# Side-chain swaps in a minibinder for a GNAT acetyltransferase

The target is a GNAT family acetyltransferase from Lactobacillaceae.

Target sequence: MTVTIRPLQETDIPPLWQIAYGQAHEEWQNWNGPYFHDKPMTEEEMRAWAGDHFKNGIFVNGQPVGAVFAYYEDGQMKRWLDIGIVIYADDEWGQGIGTTALRLWLTKVFSMTDLPHIGLTTWSGNQRMMRSAEKLGMQKEAQVRQVRYWQNRYWDSVKYGILREEWEHQQ

Starting binder: DLTLEEFYRAVGRARRFLRRKNGGPNAPPEAFAQDNERVEMYRSRMDRAADAGDTEALQRAQRDFRDFLRDRYGLTRN

All structures and binding changes described here are predictions, not measurements.

## 1. Gly12→Arg + Arg16→Glu + Asp47→Asn

Together, these swaps decrease the binder's predicted affinity. No reliable pose emerges, so the original contacts are the only guide. Binder Arg16 forms a salt bridge with target Glu168, which glutamate could repel, and Asp47 forms one with target Lys108, which neutral asparagine cannot. Arginine also adds bulk where Gly12 grazes the target. The starting binder remains the working design.

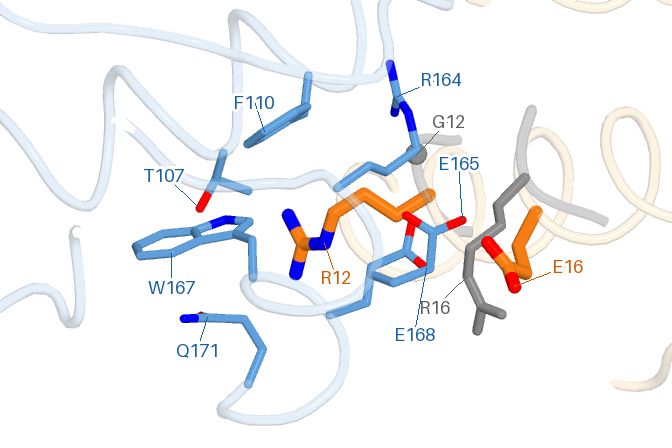
Arg16→Glu and Gly12→Arg overlaid on the earlier pose near target Phe110, Arg164 and Glu168, with old side chains gray, new ones orange and target residues blue. Only one of the repeated predictions is pictured each time, with dashes for its possible hydrogen bonds; the description keeps to bonds found in a majority of the models.

## 2. Phe32→Asn + Asp47→Ile

With these swaps in place, the binder is expected to bind worse, and its placement is uncertain. Phe32, on its second helix, only brushes target Asp114, while isoleucine removes the charge that pairs with target Lys108. Either swap could be responsible, and neither is kept.

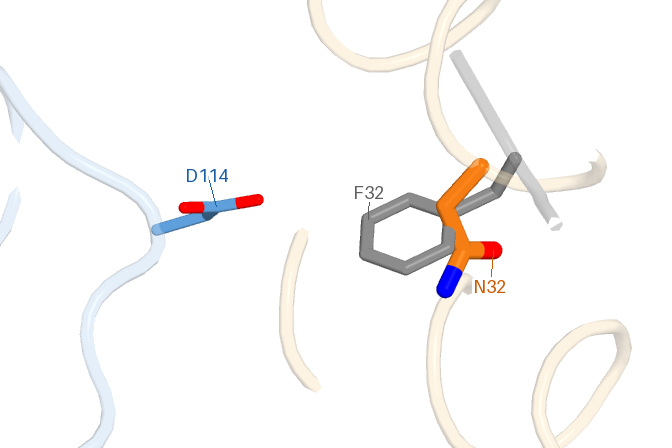
Phe32→Asn overlaid on the earlier pose beside target Asp114.

## 3. Arg19→His + Pro29→Leu + Asp51→Gln

Introducing this trio lowers predicted affinity and leaves the pose unresolved. Binder Arg19 holds target Asp114 by a salt bridge and a backbone hydrogen bond, a grip that shorter, mostly neutral histidine probably cannot reproduce. Pro29 lies lightly against the same loop and Asp51 rests on target Pro7, so they may also contribute. The working design stands.

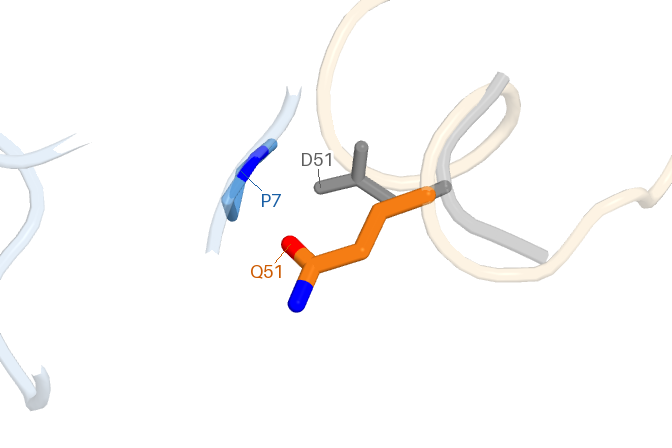
Asp51→Gln beside target Pro7.

## 4. Tyr8→Phe + Asp47→Asn

In the working design, this pair produces a predicted loss in binding, with no dependable pose. Binder Tyr8 lies against target Thr107, Lys108 and Ser111. Phenylalanine keeps the ring but lacks the hydroxyl, and Asn47 gives up the salt bridge, so both swaps alter the surroundings of Lys108. The variant is dropped.

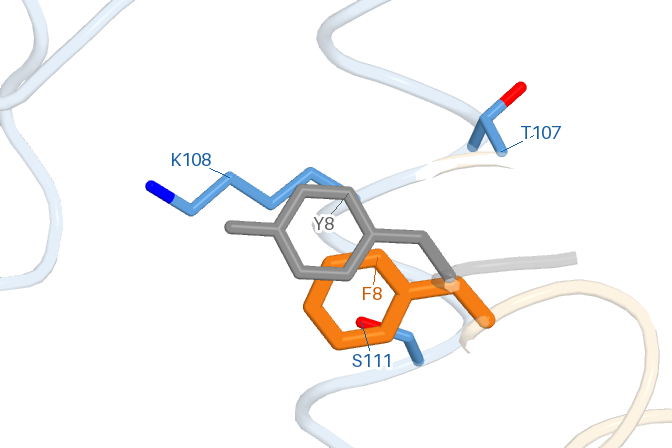
Tyr8→Phe overlaid on the earlier pose near target Thr107, Lys108 and Ser111.

## 5. Glu5→Leu + Glu30→His + Asp47→Asn

These changes decrease predicted affinity, and the binder finds no clear position. Its Glu5 pairs with target Arg103 and touches Leu104, while Glu30 has no lasting contact. Losing the acids at 5 and 47 may weaken attraction to the basic residues of this target helix. Nothing carries forward.

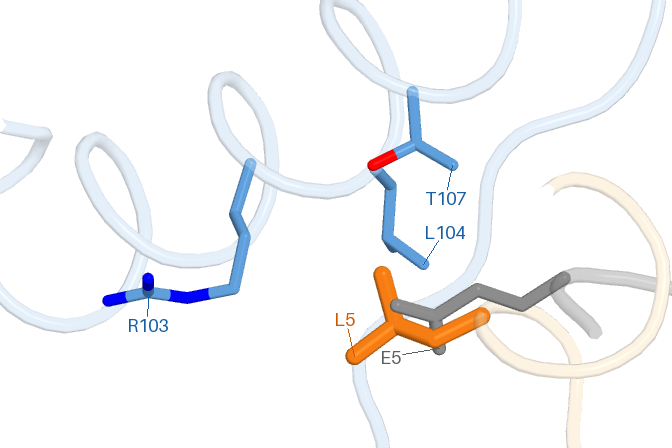
Glu5→Leu near target Arg103, Leu104 and Thr107.

## 6. Val39→Ile + Arg43→Leu

This variant is expected to bind worse and cannot be placed reliably. Binder Val39 makes no persistent target contact, but Arg43 rests on target Ser111 and Met112. Leucine may lack the reach to replace it. The working design is unchanged.

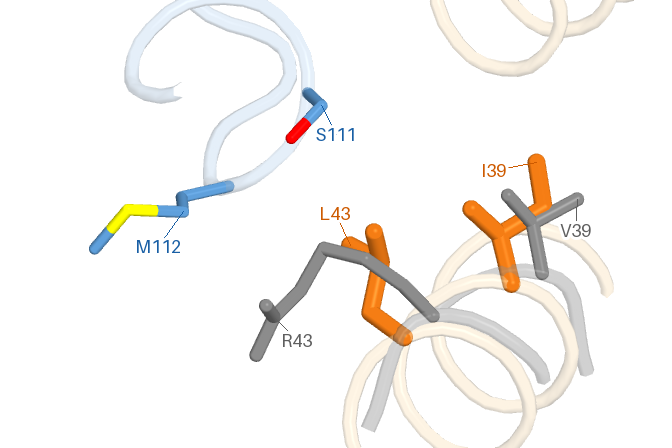
Arg43→Leu and Val39→Ile overlaid on the earlier pose near target Ser111 and Met112.

## 7. Glu5→Leu + Arg13→Lys

Introducing these swaps lowers predicted affinity, again without a trustworthy pose. Lysine preserves the charge of binder Arg13, which touches target Glu168, whereas leucine cannot pair with target Arg103. Both setbacks involving Leu5 suggest a preference for glutamate, though neither isolates it. The pair is discarded.

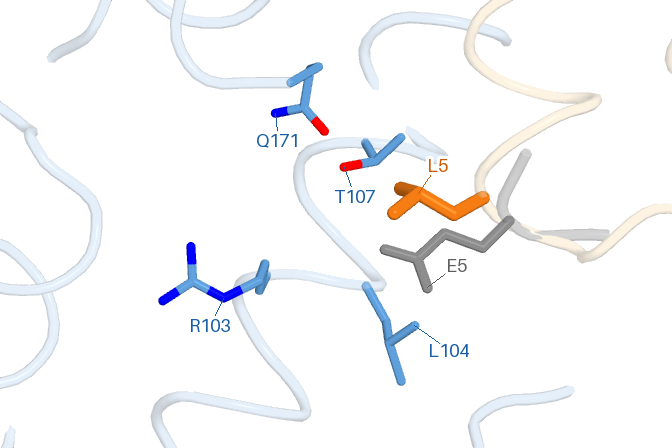
Glu5→Leu among target Arg103, Leu104, Thr107 and Gln171.

## 8. Leu4→Gln + Gly12→Ile

This pair produces a predicted gain in binding and becomes the working design. Where Leu4 had no stable contact, the binder's Gln4 touches target Ile5 and hydrogen-bonds to its backbone. Ile12 settles against target Thr107, Phe110, Ser111 and Glu168, apparently filling space that glycine left empty.

The pose shifts. Binder Tyr8 and Arg9 gain hydrogen bonds to target Lys108 and Gln171, respectively, while Arg15 loses its bond to the target's Thr113 backbone.

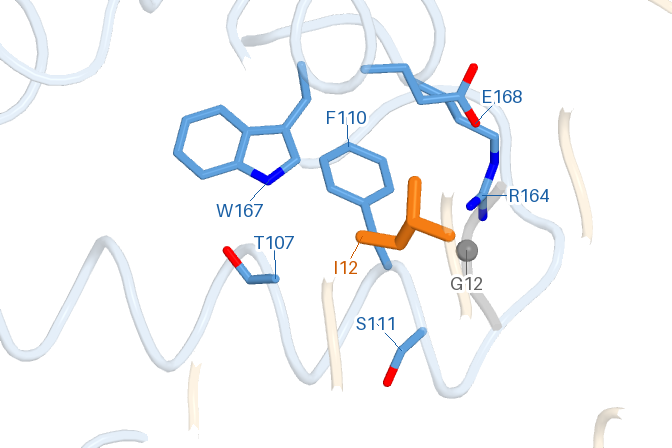
Gly12→Ile near target Thr107, Phe110, Ser111 and Glu168.

## 9. Arg9→Gln + Glu40→Asp

These swaps decrease predicted affinity and leave the binder's position in doubt. Glutamine removes a positive charge near target Arg103, but may not retain Arg9's hydrogen bond and packing with target Gln171. Binder Glu40, now shortened, only skims target Ser111. The working design stays.

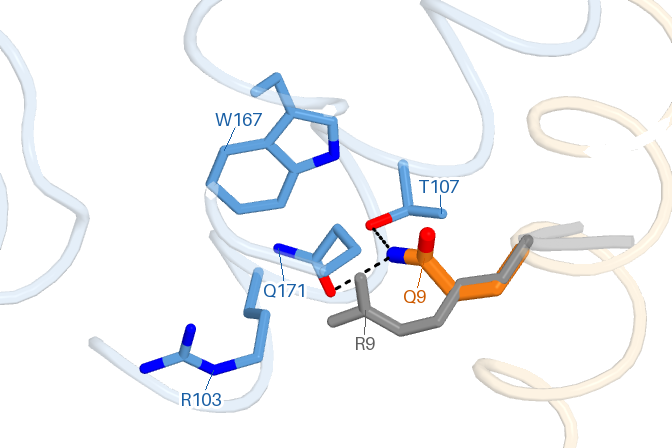
Arg9→Gln near target Arg103, Thr107, Trp167 and Gln171.

## 10. Gln4→Thr + Arg9→Ser + Pro29→Arg

With all three in place, the binder is expected to bind worse, and no convincing pose is found. Threonine and serine may be too short to reach target Ile5 and Gln171, respectively. Arginine also replaces a rigid proline that sits against target Asp114. None is retained.

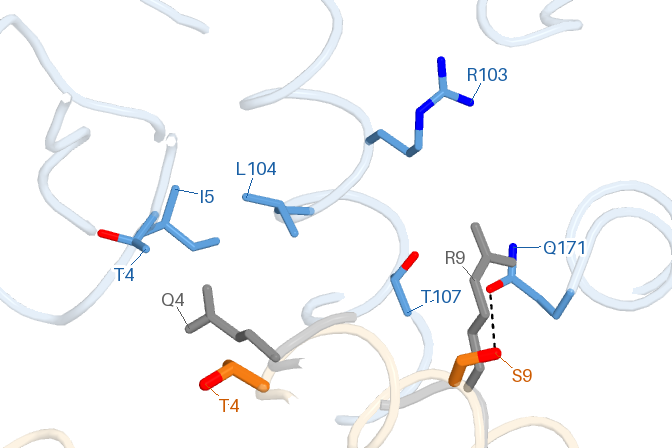
Arg9→Ser and Gln4→Thr near target Ile5, Arg103 and Gln171.

## 11. Arg9→Leu + Asn26→Pro + Asp47→Ile

Introducing this set raises predicted affinity, making it the working design. Binder Leu9 gives up the hydrogen bond to target Gln171 but nestles against it and Thr107, with no charge to repel Arg103. Since the glutamine and serine variants also removed that charge, nonpolar packing may matter. In the binder's loop, Pro26 meets target Asp114, whereas Asn26 only grazed Glu165.

As the pose shifts, binder Arg16 replaces Arg19 in a salt bridge with target Glu168. Ile47 has no regular contact, so the old Lys108 bridge is dispensable in this combination.

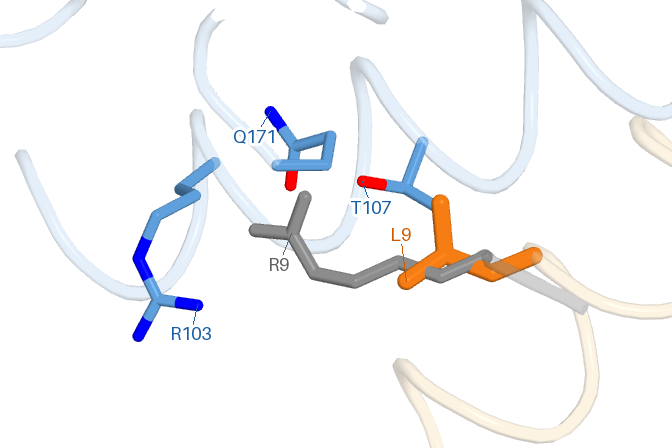
Arg9→Leu near target Arg103, Thr107 and Gln171.

## 12. Ile12→Ala + Ile47→Asn

These swaps produce a predicted gain in binding and carry forward. Binder Ala12 keeps contact with target Ser111 and trades Thr107 and Phe110 for Trp167, so a methyl group may suit the shifted pose. Position 47 stays clear of the target with either residue. Asn47, present in earlier losing variants, is thus tolerated here.

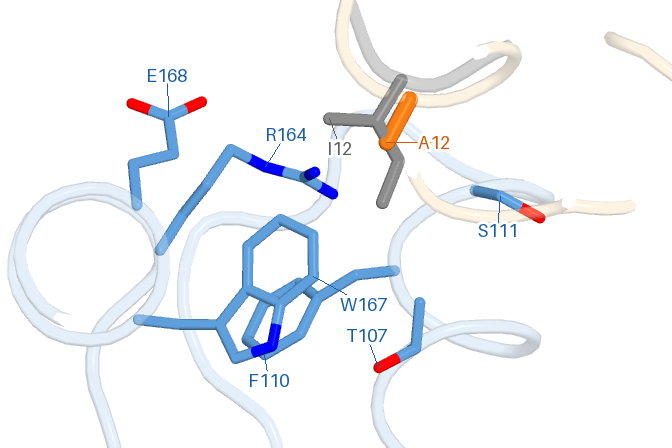
Ile12→Ala near target Thr107, Phe110, Ser111 and Trp167.

## 13. Ala12→Gly + Arg20→Gly

This pair sharply decreases predicted affinity and is rejected. Binder Gly12 loses target Trp167 and scarcely reaches Ser111, while position 20 loses a faint contact with Glu168. Farther along, binder Ala27 loses its backbone hydrogen bond to target Thr113, and Pro29 leaves Phe54. Glycine's flexibility may also destabilize the binder's first helix.

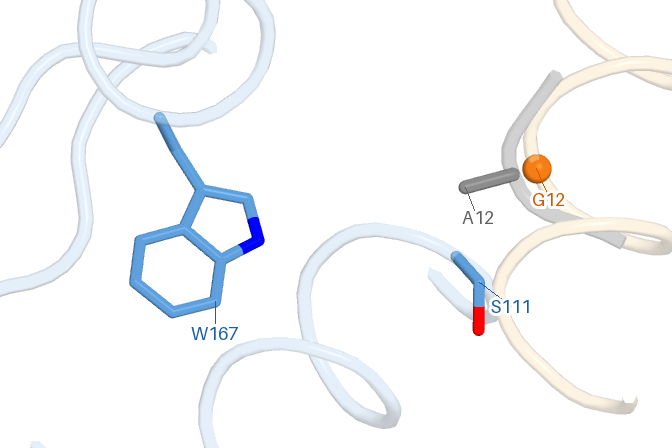
Ala12→Gly beside target Ser111 and Trp167.

## 14. Tyr8→Phe + Glu30→Ser

With these swaps, the binder is expected to bind far worse, and its pose becomes unreliable. Phenylalanine cannot make Tyr8's hydrogen bond to target Lys108. Binder Glu30, initially unengaged, now hydrogen-bonds to target Tyr72 and forms a salt bridge with Lys78, which short, neutral serine is unlikely to match. The working design stands.

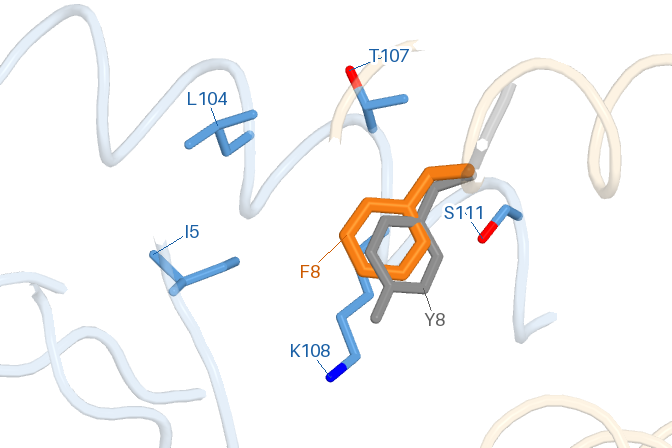
Tyr8→Phe near target Leu104, Thr107, Lys108 and Ser111.

## 15. Phe7→Met + Tyr73→Phe

Introducing this pair raises predicted affinity, and it is kept. Neither binder position consistently touches the target before or after, so direct contacts do not explain the gain. Elsewhere, binder Leu9 and Arg15 pick up packing with target Thr107 and Thr113, respectively. Tyr8 loses its hydrogen bond to target Lys108, suggesting that this bond is not essential.

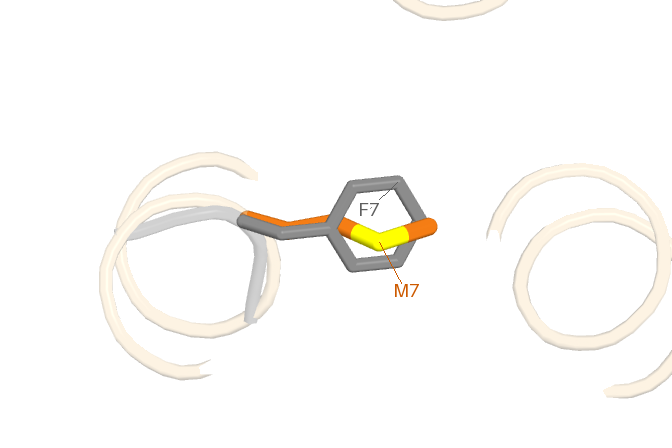
Phe7→Met, with no target residue close enough to be drawn.

## 16. Arg16→Leu + Pro28→Arg

These swaps produce a large predicted loss in binding, with no settled pose, and are dropped. Leucine cannot maintain binder Arg16's salt bridge with target Glu168. Pro28 lies against target Tyr72 and Lys78, where arginine could loosen the binder's loop and be repelled by the lysine.

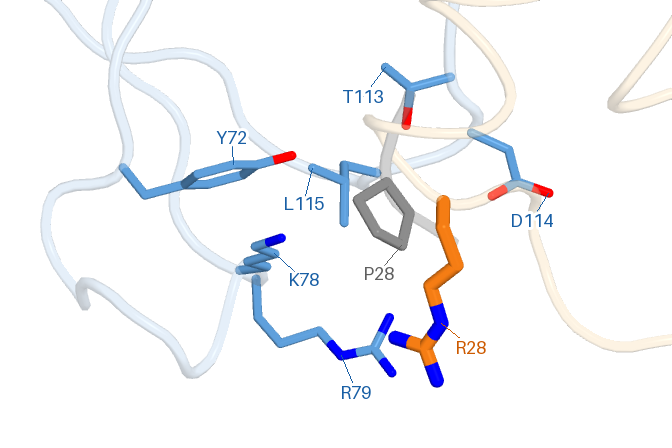
Pro28→Arg overlaid on the earlier pose near target Tyr72, Lys78 and Arg79.

## What the target wants

The best design is variant 15, which has a confidently modelled interface and is predicted to bind far better than the starting binder.

Final binder: DLTQEEMYLAVARARRFLRRKNGGPPAPPEAFAQDNERVEMYRSRMNRAADAGDTEALQRAQRDFRDFLRDRFGLTRN

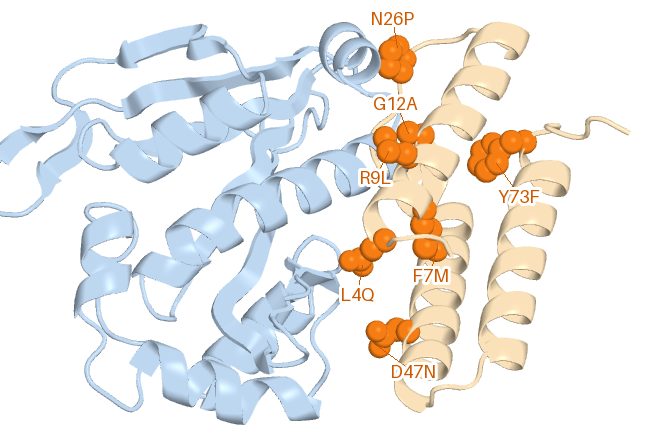
The final complex, with the target pale blue, the binder pale orange and side chains that differ from the start as orange spheres.

Because swaps come in groups, individual preferences remain inferences. Along the binder's first helix, the predictions favor Gln4 reaching the target's Ile5 backbone, Glu5 near Arg103, and Tyr8 against Thr107 and Lys108. They favor nonpolar Leu9 and small Ala12 beside target Trp167, Arg15 bonding to the Ser111 backbone, and positive Arg16 and Arg19 opposite Glu168 and Asp114.

In the binder's loop and second helix, they favor prolines at 26, 28 and 29, with the Ala27 backbone bonding to target Thr113 and Asp114. Binder Glu30 serves as a hydrogen-bond partner for target Tyr72, and Glu40 supplies the negative charge for Lys108.

The predictions argue against glycine or arginine at binder position 12, smaller polar residues at 9, replacing the prolines at 28 and 29, and removing the charges at 5, 16, 19 and 30.